Antibody Fv designs against a Salmoninae CARD domain-containing protein

Target, a CARD domain-containing protein from Salmoninae (possibly one domain of it): MAAEGLNKERVNMVKRLTEANIKCLVDILFSKNVINQFEKEAIMEAHGRADKARFLVDITYAKGERASELMITLLKEVDPTLYNDIFLRTDSMDCMDGSTVFNMR

Starting Fv, with VH and VL each numbered sequentially: VH: QVQLVQSGAEVKKPGASVKVSCKASGYTFKSYSMHWVRQAPGQGLEWMGYIYPKAGYTKYNEKFRGKATMTSDTSASTAYMELSSLRSDDTAVYYCARNGDEEEPLLYWGQGTTVTVSS VL: DIVMTQSPSTLSASVGDRVTITCKASQDIFEELAWYQQKPGKAPKLLISDANNLASGVPSRFSGSGSGTEFTLTISSLQPDDFATYFCQQDADIPLTFGQGTKLEIK

Modelled complex:
Amino acid sequence: MAAEGLNKERVNMVKRLTEANIKCLVDILFSKNVINQFEKEAIMEAHGRADKARFLVDITYAKGERASELMITLLKEVDPTLYNDIFLRTDSMDCMDGSTVFNMR
Amino acid sequence: QVQLVQSGAEVKKPGASVKVSCKASGYTFKSYSMHWVRQAPGQGLEWMGYIYPKAGYTKYNEKFRGKATMTSDTSASTAYMELSSLRSDDTAVYYCARNGDEEEPLLYWGQGTTVTVSS
Amino acid sequence: DIVMTQSPSTLSASVGDRVTITCKASQDIFEELAWYQQKPGKAPKLLISDANNLASGVPSRFSGSGSGTEFTLTISSLQPDDFATYFCQQDADIPLTFGQGTKLEIK
Repeated sequence: MAAEGLNKERVNMVKRLTEANIKCLVDILFSKNVINQFEKEAIMEAHGRADKARFLVDITYAKGERASELMITLLKEVDPTLYNDIFLRTDSMDCMDGSTVFNMR
Repeated sequence: QVQLVQSGAEVKKPGASVKVSCKASGYTFKSYSMHWVRQAPGQGLEWMGYIYPKAGYTKYNEKFRGKATMTSDTSASTAYMELSSLRSDDTAVYYCARNGDEEEPLLYWGQGTTVTVSS
Repeated sequence: DIVMTQSPSTLSASVGDRVTITCKASQDIFEELAWYQQKPGKAPKLLISDANNLASGVPSRFSGSGSGTEFTLTISSLQPDDFATYFCQQDADIPLTFGQGTKLEIK
């Protein structure tokens, strides 16, 4: 599940998202109506990069599976290297019955 | 200069509720999350959750979902934590805490509010 | 939830001793570990963030090390003010979790 995958990698998102990544993700999520203007402003008015990342991830996760899936997909477009490091790194640890949440792009 | 001042000790009977306050000063209240941490007598520390006042967003430790309700009043620079349906094992010191500006976890702490639940 | 296990639970030492407290995480938390000091009746005080970053105003006899799953707090020369309970806390995942504490007592 995308939400579960996002939550599992919360620490890596918070540590490694740059200010530029956060701004880009917030702008796109806003343009796609995943977050509203108030939420966009609240995330970007948080003190410090790490808190912006925490609120971005936590708010997106709380909005459910589709929002979480979109954020992971957008990360792949915004920062492909970071996406690969975070989400493709963990693919080899999936269950043997072939299910992999990390292949949803 | 950052200061977190909590409301005074409370003695409650089982089944009651209590609302603990945490008044903040020395910083832009709405731009920082406020965390709540409890410590039962002679026990360790348990993180209860945070509220981010600007967004009105709360994140709970699932252990306390339904027990605790975190709110804030930005015009008063005050965070609140309400505990419902109190039981004797809710007896603890409850702290509010804020992260530091340099990504320090839980740098600033309130003095603690002792809540005692006794029959 | 990430379980944080401290050892020892109680440590007796004398002024001037070098003491080490360990903290083990049930999964990789990278460097996302803090150490706190707590004295009776007082709120915890942050000593160290990100495993090894000394908080402002904390004496240099305190140091932290480790990454991944194993971490240590070291007090190089114990002072009378250092007798307290020490907690580790991971900041890697929700819920934030603390170790059970290590009480440092005067021998």

All structures and binding effects described here were predicted by computation, and none was measured.

1. VH S33I with VH E103D improved predicted binding. S33 had rested against target F55, whereas the larger I33 lay against target D51 and R54. The shorter acid at VH 103 moved its salt bridge from target R49 to R54 and stayed against A50, despite coming near the like charge of D51. Closer engagement of R54 may explain the gain, though neither replacement was tested alone. Both were carried forward.

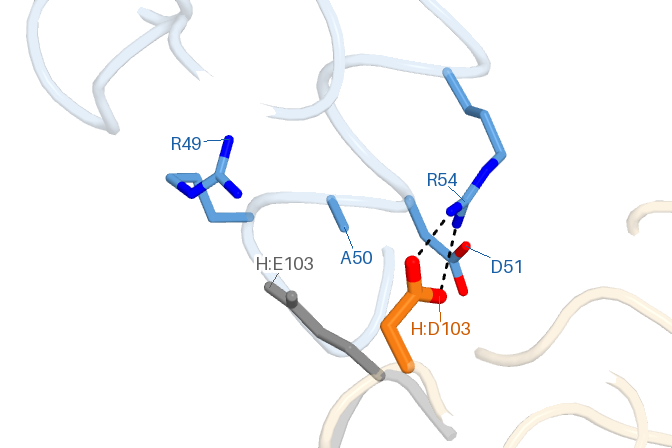
VH E103D with target R49, A50, D51 and R54, showing the old side chain in gray, the new one in orange and target residues in blue. The close-ups each come from a single predicted structure, whose polar contacts are dashed; the text goes by what most predictions agree on, which may be fewer bonds.

2. The VH Y32W variant looked, in the prediction, like a worse binder than the best design so far. Y32 both leaned on target H47 and hydrogen-bonded to it, while tryptophan kept only the packing. A salt bridge from VL D50 to target K15 also disappeared. The larger ring apparently could not make up for the missing hydrogen bond, and Y32 stayed.

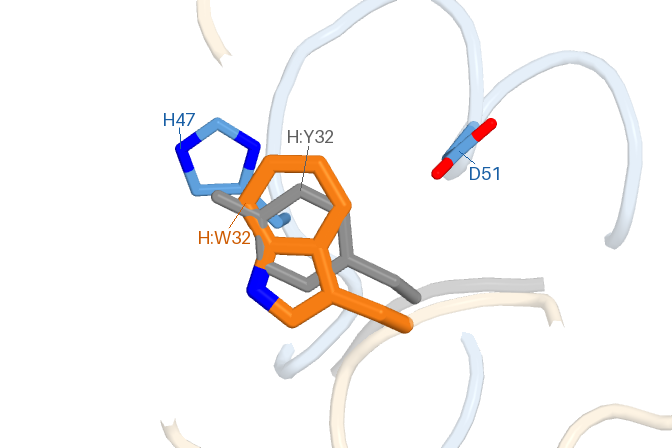
VH Y32W beside target H47 and D51.

3. For VH S31T with VH A55W, the computed binding verdict was much worse. S31 had hydrogen-bonded to the backbone of target E45 and H47, and A55 had grazed target F38 and A42. The variant could not be placed reliably, so its contacts were unknown. Tryptophan may have been too bulky beside that helix, but its effect could not be separated from the threonine's. Neither was kept.

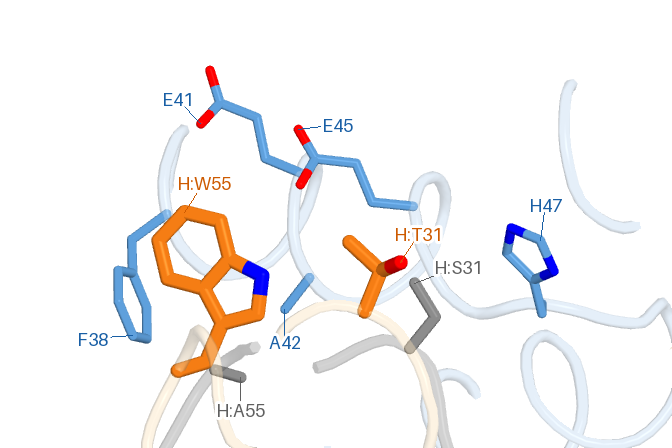
VH A55W and VH S31T with target F38, E41, A42, E45 and H47.

4. VL F30Y with VL D93Y probably improved binding, according to the modelling. Y30 covered target V11 as phenylalanine had. D93 had only brushed target N7, while Y93 lightly met K8 and V11, and VL A92 gained contact with V11. More nonpolar surface around this valine plausibly helped, although the credit belonged to the pair. Both replacements entered the best design so far.

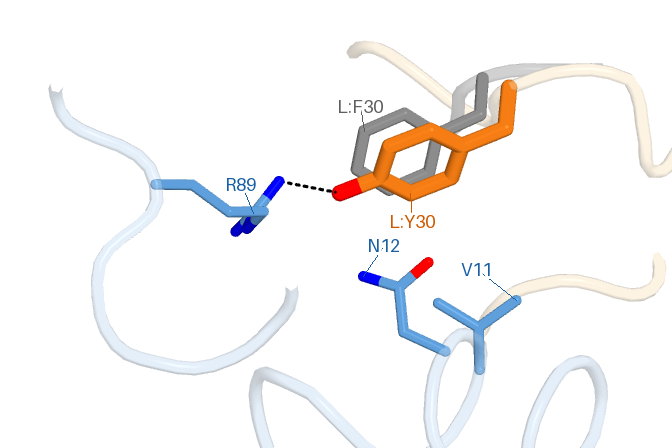
VL F30Y near target V11, N12 and R89.

5. This design combined VH Y32T and VH N99S. Relative to the best design so far, its predicted affinity was greatly lowered. T32 only skimmed target H47 and D51, giving up the tyrosine's packing and hydrogen bond to H47, while S99 remained as marginal a contact as N99. VH D103 also lost its hold on target A50 and R54. New contacts, including a hydrogen bond from VH D101 to H47, evidently did not compensate, and the pair was dropped.

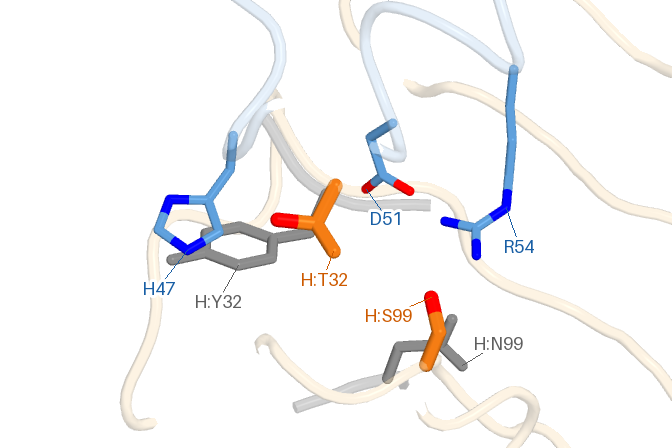
VH Y32T and VH N99S with target H47, D51 and R54.

6. VH Y52V with VL A92K sharply weakened predicted binding. Y52 had nestled among target A42, A46 and F55, hydrogen-bonding to the alanines' backbone, and VL A92 had touched target V11. No dependable binding arrangement emerged. Valine lacks the tyrosine's reach and hydroxyl, and lysine would bring charge to a nonpolar contact, so either could have contributed. Both were discarded.

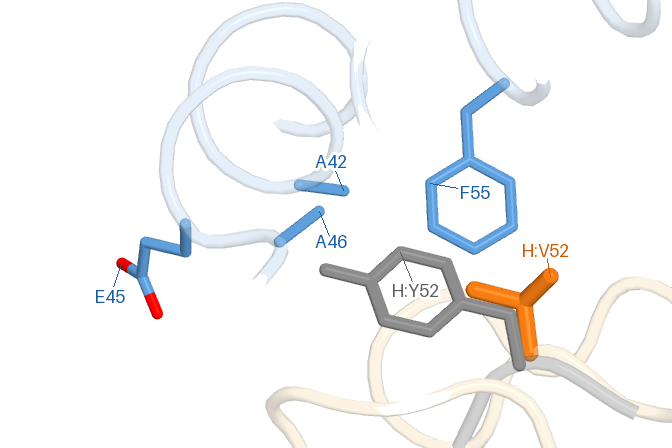
VH Y52V, laid onto the earlier design's pose, with target A42, E45, A46 and F55.

7. The VH Y52Q variant was modelled as a far worse binder than the best design so far. Glutamine still reached target F55, but the packing and backbone hydrogen bonds at target A42 and A46 were gone. A flexible polar side chain seemed a poor substitute for a rigid ring that holds its hydroxyl in place. Y52 was retained.

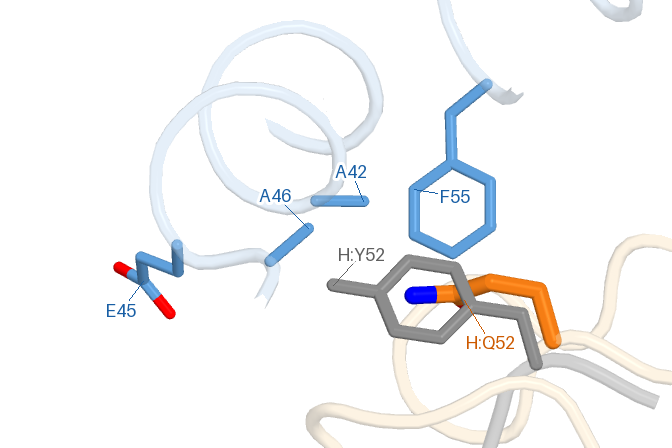
VH Y52Q with target A42, E45, A46 and F55.

8. The verdict on VH N99D was a large loss of predicted binding. N99 had made only glancing contact with target R54. Aspartate, nearly identical in shape, put a negative charge near target D51, and VH I33 lost its contact with that residue. Repulsion was the likely cause, even though an acid near D51 had been tolerated at VH 103, where it had a salt bridge to offset the cost. N99 stayed.

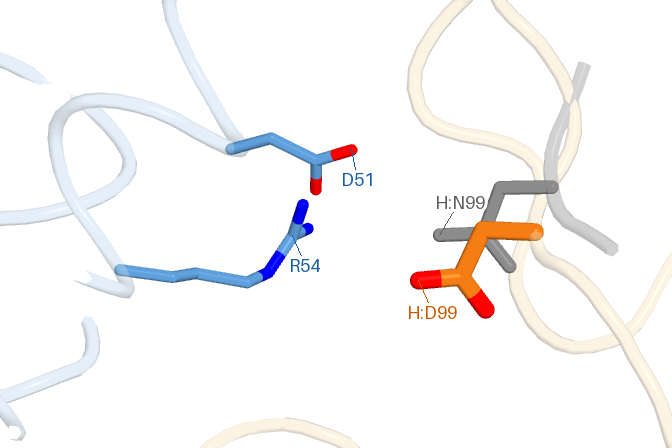
VH N99D beside target D51 and R54.

9. VH Y50T with VH D103N probably impaired binding, and by a wide margin in the prediction. Y50 had hydrogen-bonded to target D58, and D103 had paired with target R54. The variant's position on the target was too uncertain to assign contacts. Threonine was presumably too short to reach D58, and neutral asparagine cannot form a salt bridge, but this design did not separate those effects. Neither replacement was kept.

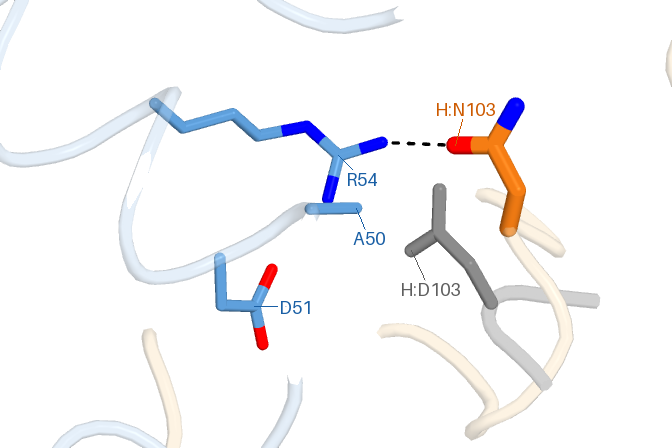
VH D103N with target A50, D51 and R54.

10. With VH Y57H, expected affinity was neither appreciably raised nor lowered relative to the best design so far. Tyrosine had lain along target D58 and I59, whereas histidine settled against target F55. One ring contact seemed to stand in for another, suggesting some latitude here. With no clear gain, Y57 remained.

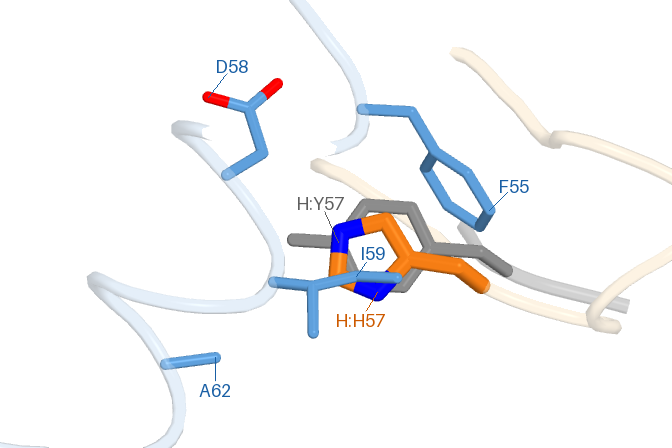
VH Y57H with target F55, D58, I59 and A62.

11. VH Y50V greatly weakened computed binding. It removed the hydroxyl that had bonded to target D58, and the modelling found no trustworthy placement for the variant. This single replacement showed that losing Y50 could be enough for a large predicted loss, presumably because a short, branched side chain cannot span the gap to D58. The tyrosine was kept.

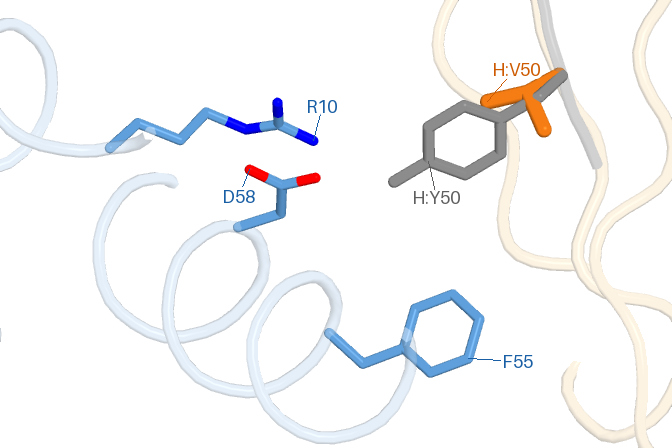
VH Y50V, laid onto the earlier design's pose, with target R10, F55 and D58.

12. The VH Y52F variant looked like a much poorer binder in the prediction than the best design so far. Phenylalanine preserved the ring's contacts with target A42, A46 and F55, but lost the hydrogen bonds to the A42 and A46 backbone. Since the side chains differ only by a hydroxyl, this strongly suggested that the hydroxyl anchored the loop and that aromatic packing alone was insufficient. Y52 stayed.

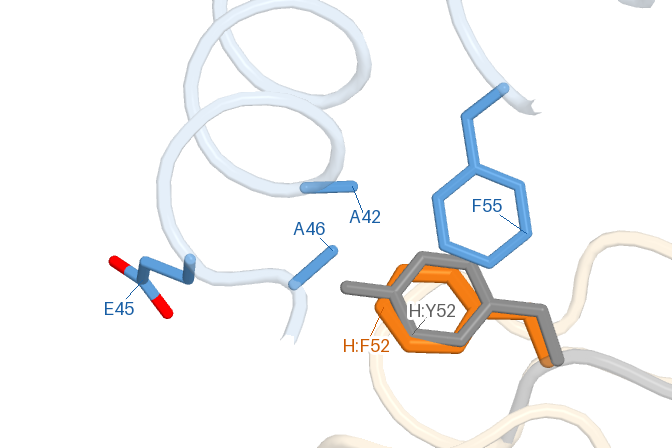
VH Y52F with target A42, E45, A46 and F55.

13. For VH S31R with VH A55N, the modelled binding verdict was far worse. R31 preserved the serine's hydrogen bonds to the backbone of target E45 and H47, and N55 pressed more closely on target A42 than alanine had. The only contact lost was between VH I33 and target D51, so the contacts did not readily explain so large a drop. The pair was set aside.

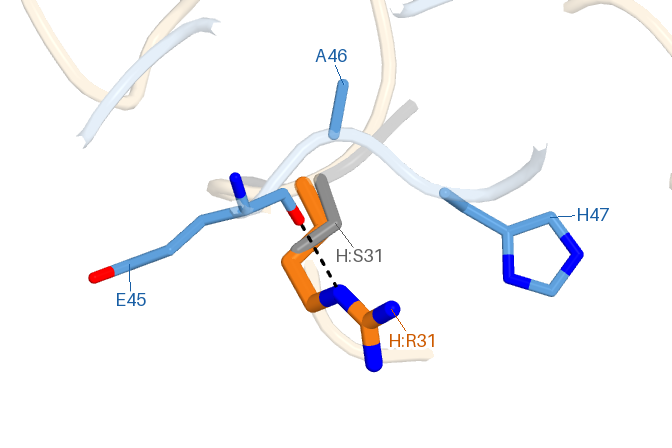
VH S31R beside target E45, A46 and H47.

14. VL E32F probably improved binding, as computed. Glutamate had lain against target V11 and K15 and formed a salt bridge with K15. Phenylalanine kept the packing, while K15 found a new salt-bridge partner in VH D103. The ring likely suited the valine and the lysine's hydrocarbon stem better, without leaving the lysine's charge unpaired. This replacement was carried forward.

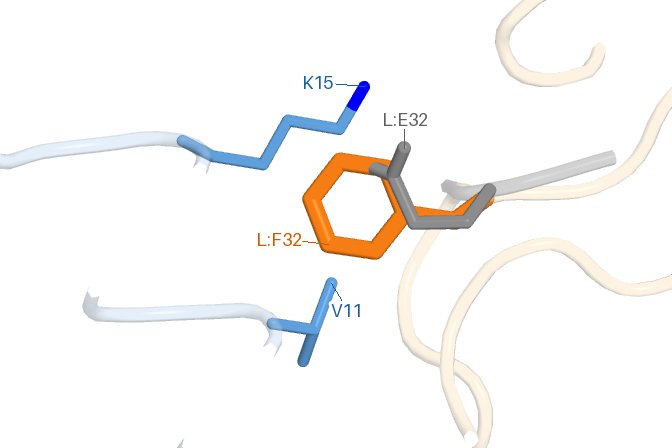
VL E32F with target V11 and K15.

15. This design paired VH S31D with VH Y52Q. Its predicted affinity fell far below that of the best design so far. D31 kept the main-chain hydrogen bond with target H47 but lost the bond to the E45 backbone. Q52 again touched target F55 while letting go of A42 and A46, and VH K54 also lost contact with A42. Y52Q had already been damaging alone, so the cost of S31D remained unclear. Neither was adopted.

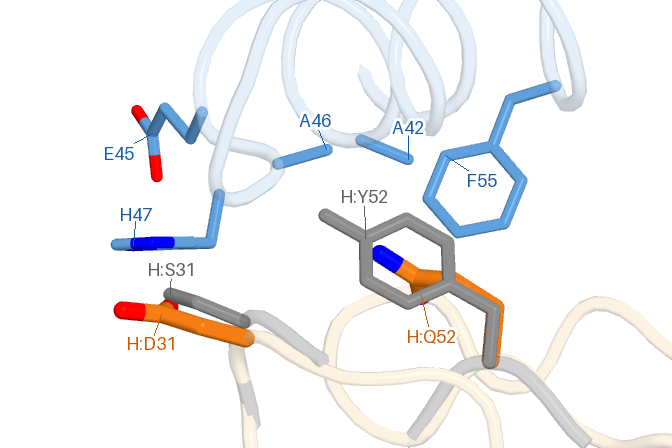
VH Y52Q and VH S31D with target A42, E45, A46, H47 and F55.

16. VH Y52Q with VL N53K severely weakened predicted binding. Q52 held on to target F55 and a hydrogen bond to the A42 backbone, but lost the bond to A46 and the packing against these alanines. VL 53 made no consistent target contact as either asparagine or lysine. The loss most likely came from Y52Q, given its behavior alone, and the pair was rejected.

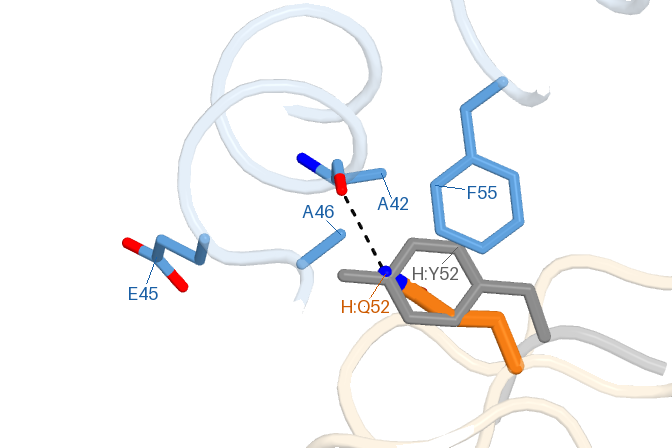
VH Y52Q among target A42, E45, A46 and F55.

The best design overall was design 14, which carried VH S33I and E103D with VL F30Y, E32F and D93Y. It was predicted to bind far better than the starting Fv, and its interface was modelled with confidence.

Final Fv: VH: QVQLVQSGAEVKKPGASVKVSCKASGYTFKSYIMHWVRQAPGQGLEWMGYIYPKAGYTKYNEKFRGKATMTSDTSASTAYMELSSLRSDDTAVYYCARNGDEDEPLLYWGQGTTVTVSS VL: DIVMTQSPSTLSASVGDRVTITCKASQDIYEFLAWYQQKPGKAPKLLISDANNLASGVPSRFSGSGSGTEFTLTISSLQPDDFATYFCQQDAYIPLTFGQGTKLEIK

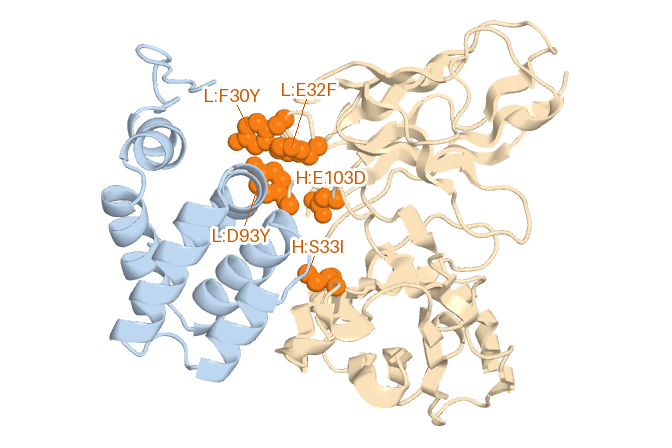
The whole final complex, with the target in pale blue, the binder in pale orange and side chains that differ from the start as orange spheres.

Overall, the predictions favored an interface carried by VH tyrosines that make hydrogen bonds: Y52 to the backbone of target A42 and A46, Y50 to target D58, and Y32 to target H47. The evidence was strongest at VH 52, where even phenylalanine fell far short. Around target R54, they favored nonpolar VH I33 together with the short acid VH D103, and a neutral asparagine at VH 99. Small residues at VH 31 and 55 looked safest, although these were only replaced in paired designs, while VH 57 accepted either tyrosine or histidine.

On VL, the predictions favored aromatic side chains along the target helix bearing K8, V11 and K15, with F32 supported on its own and Y30 and Y93 as a pair. They argued against shortening VH Y50 or Y52, removing the Y52 hydroxyl, giving up the hydrogen bond from VH Y32, or placing an acid at VH 99 beside target D51.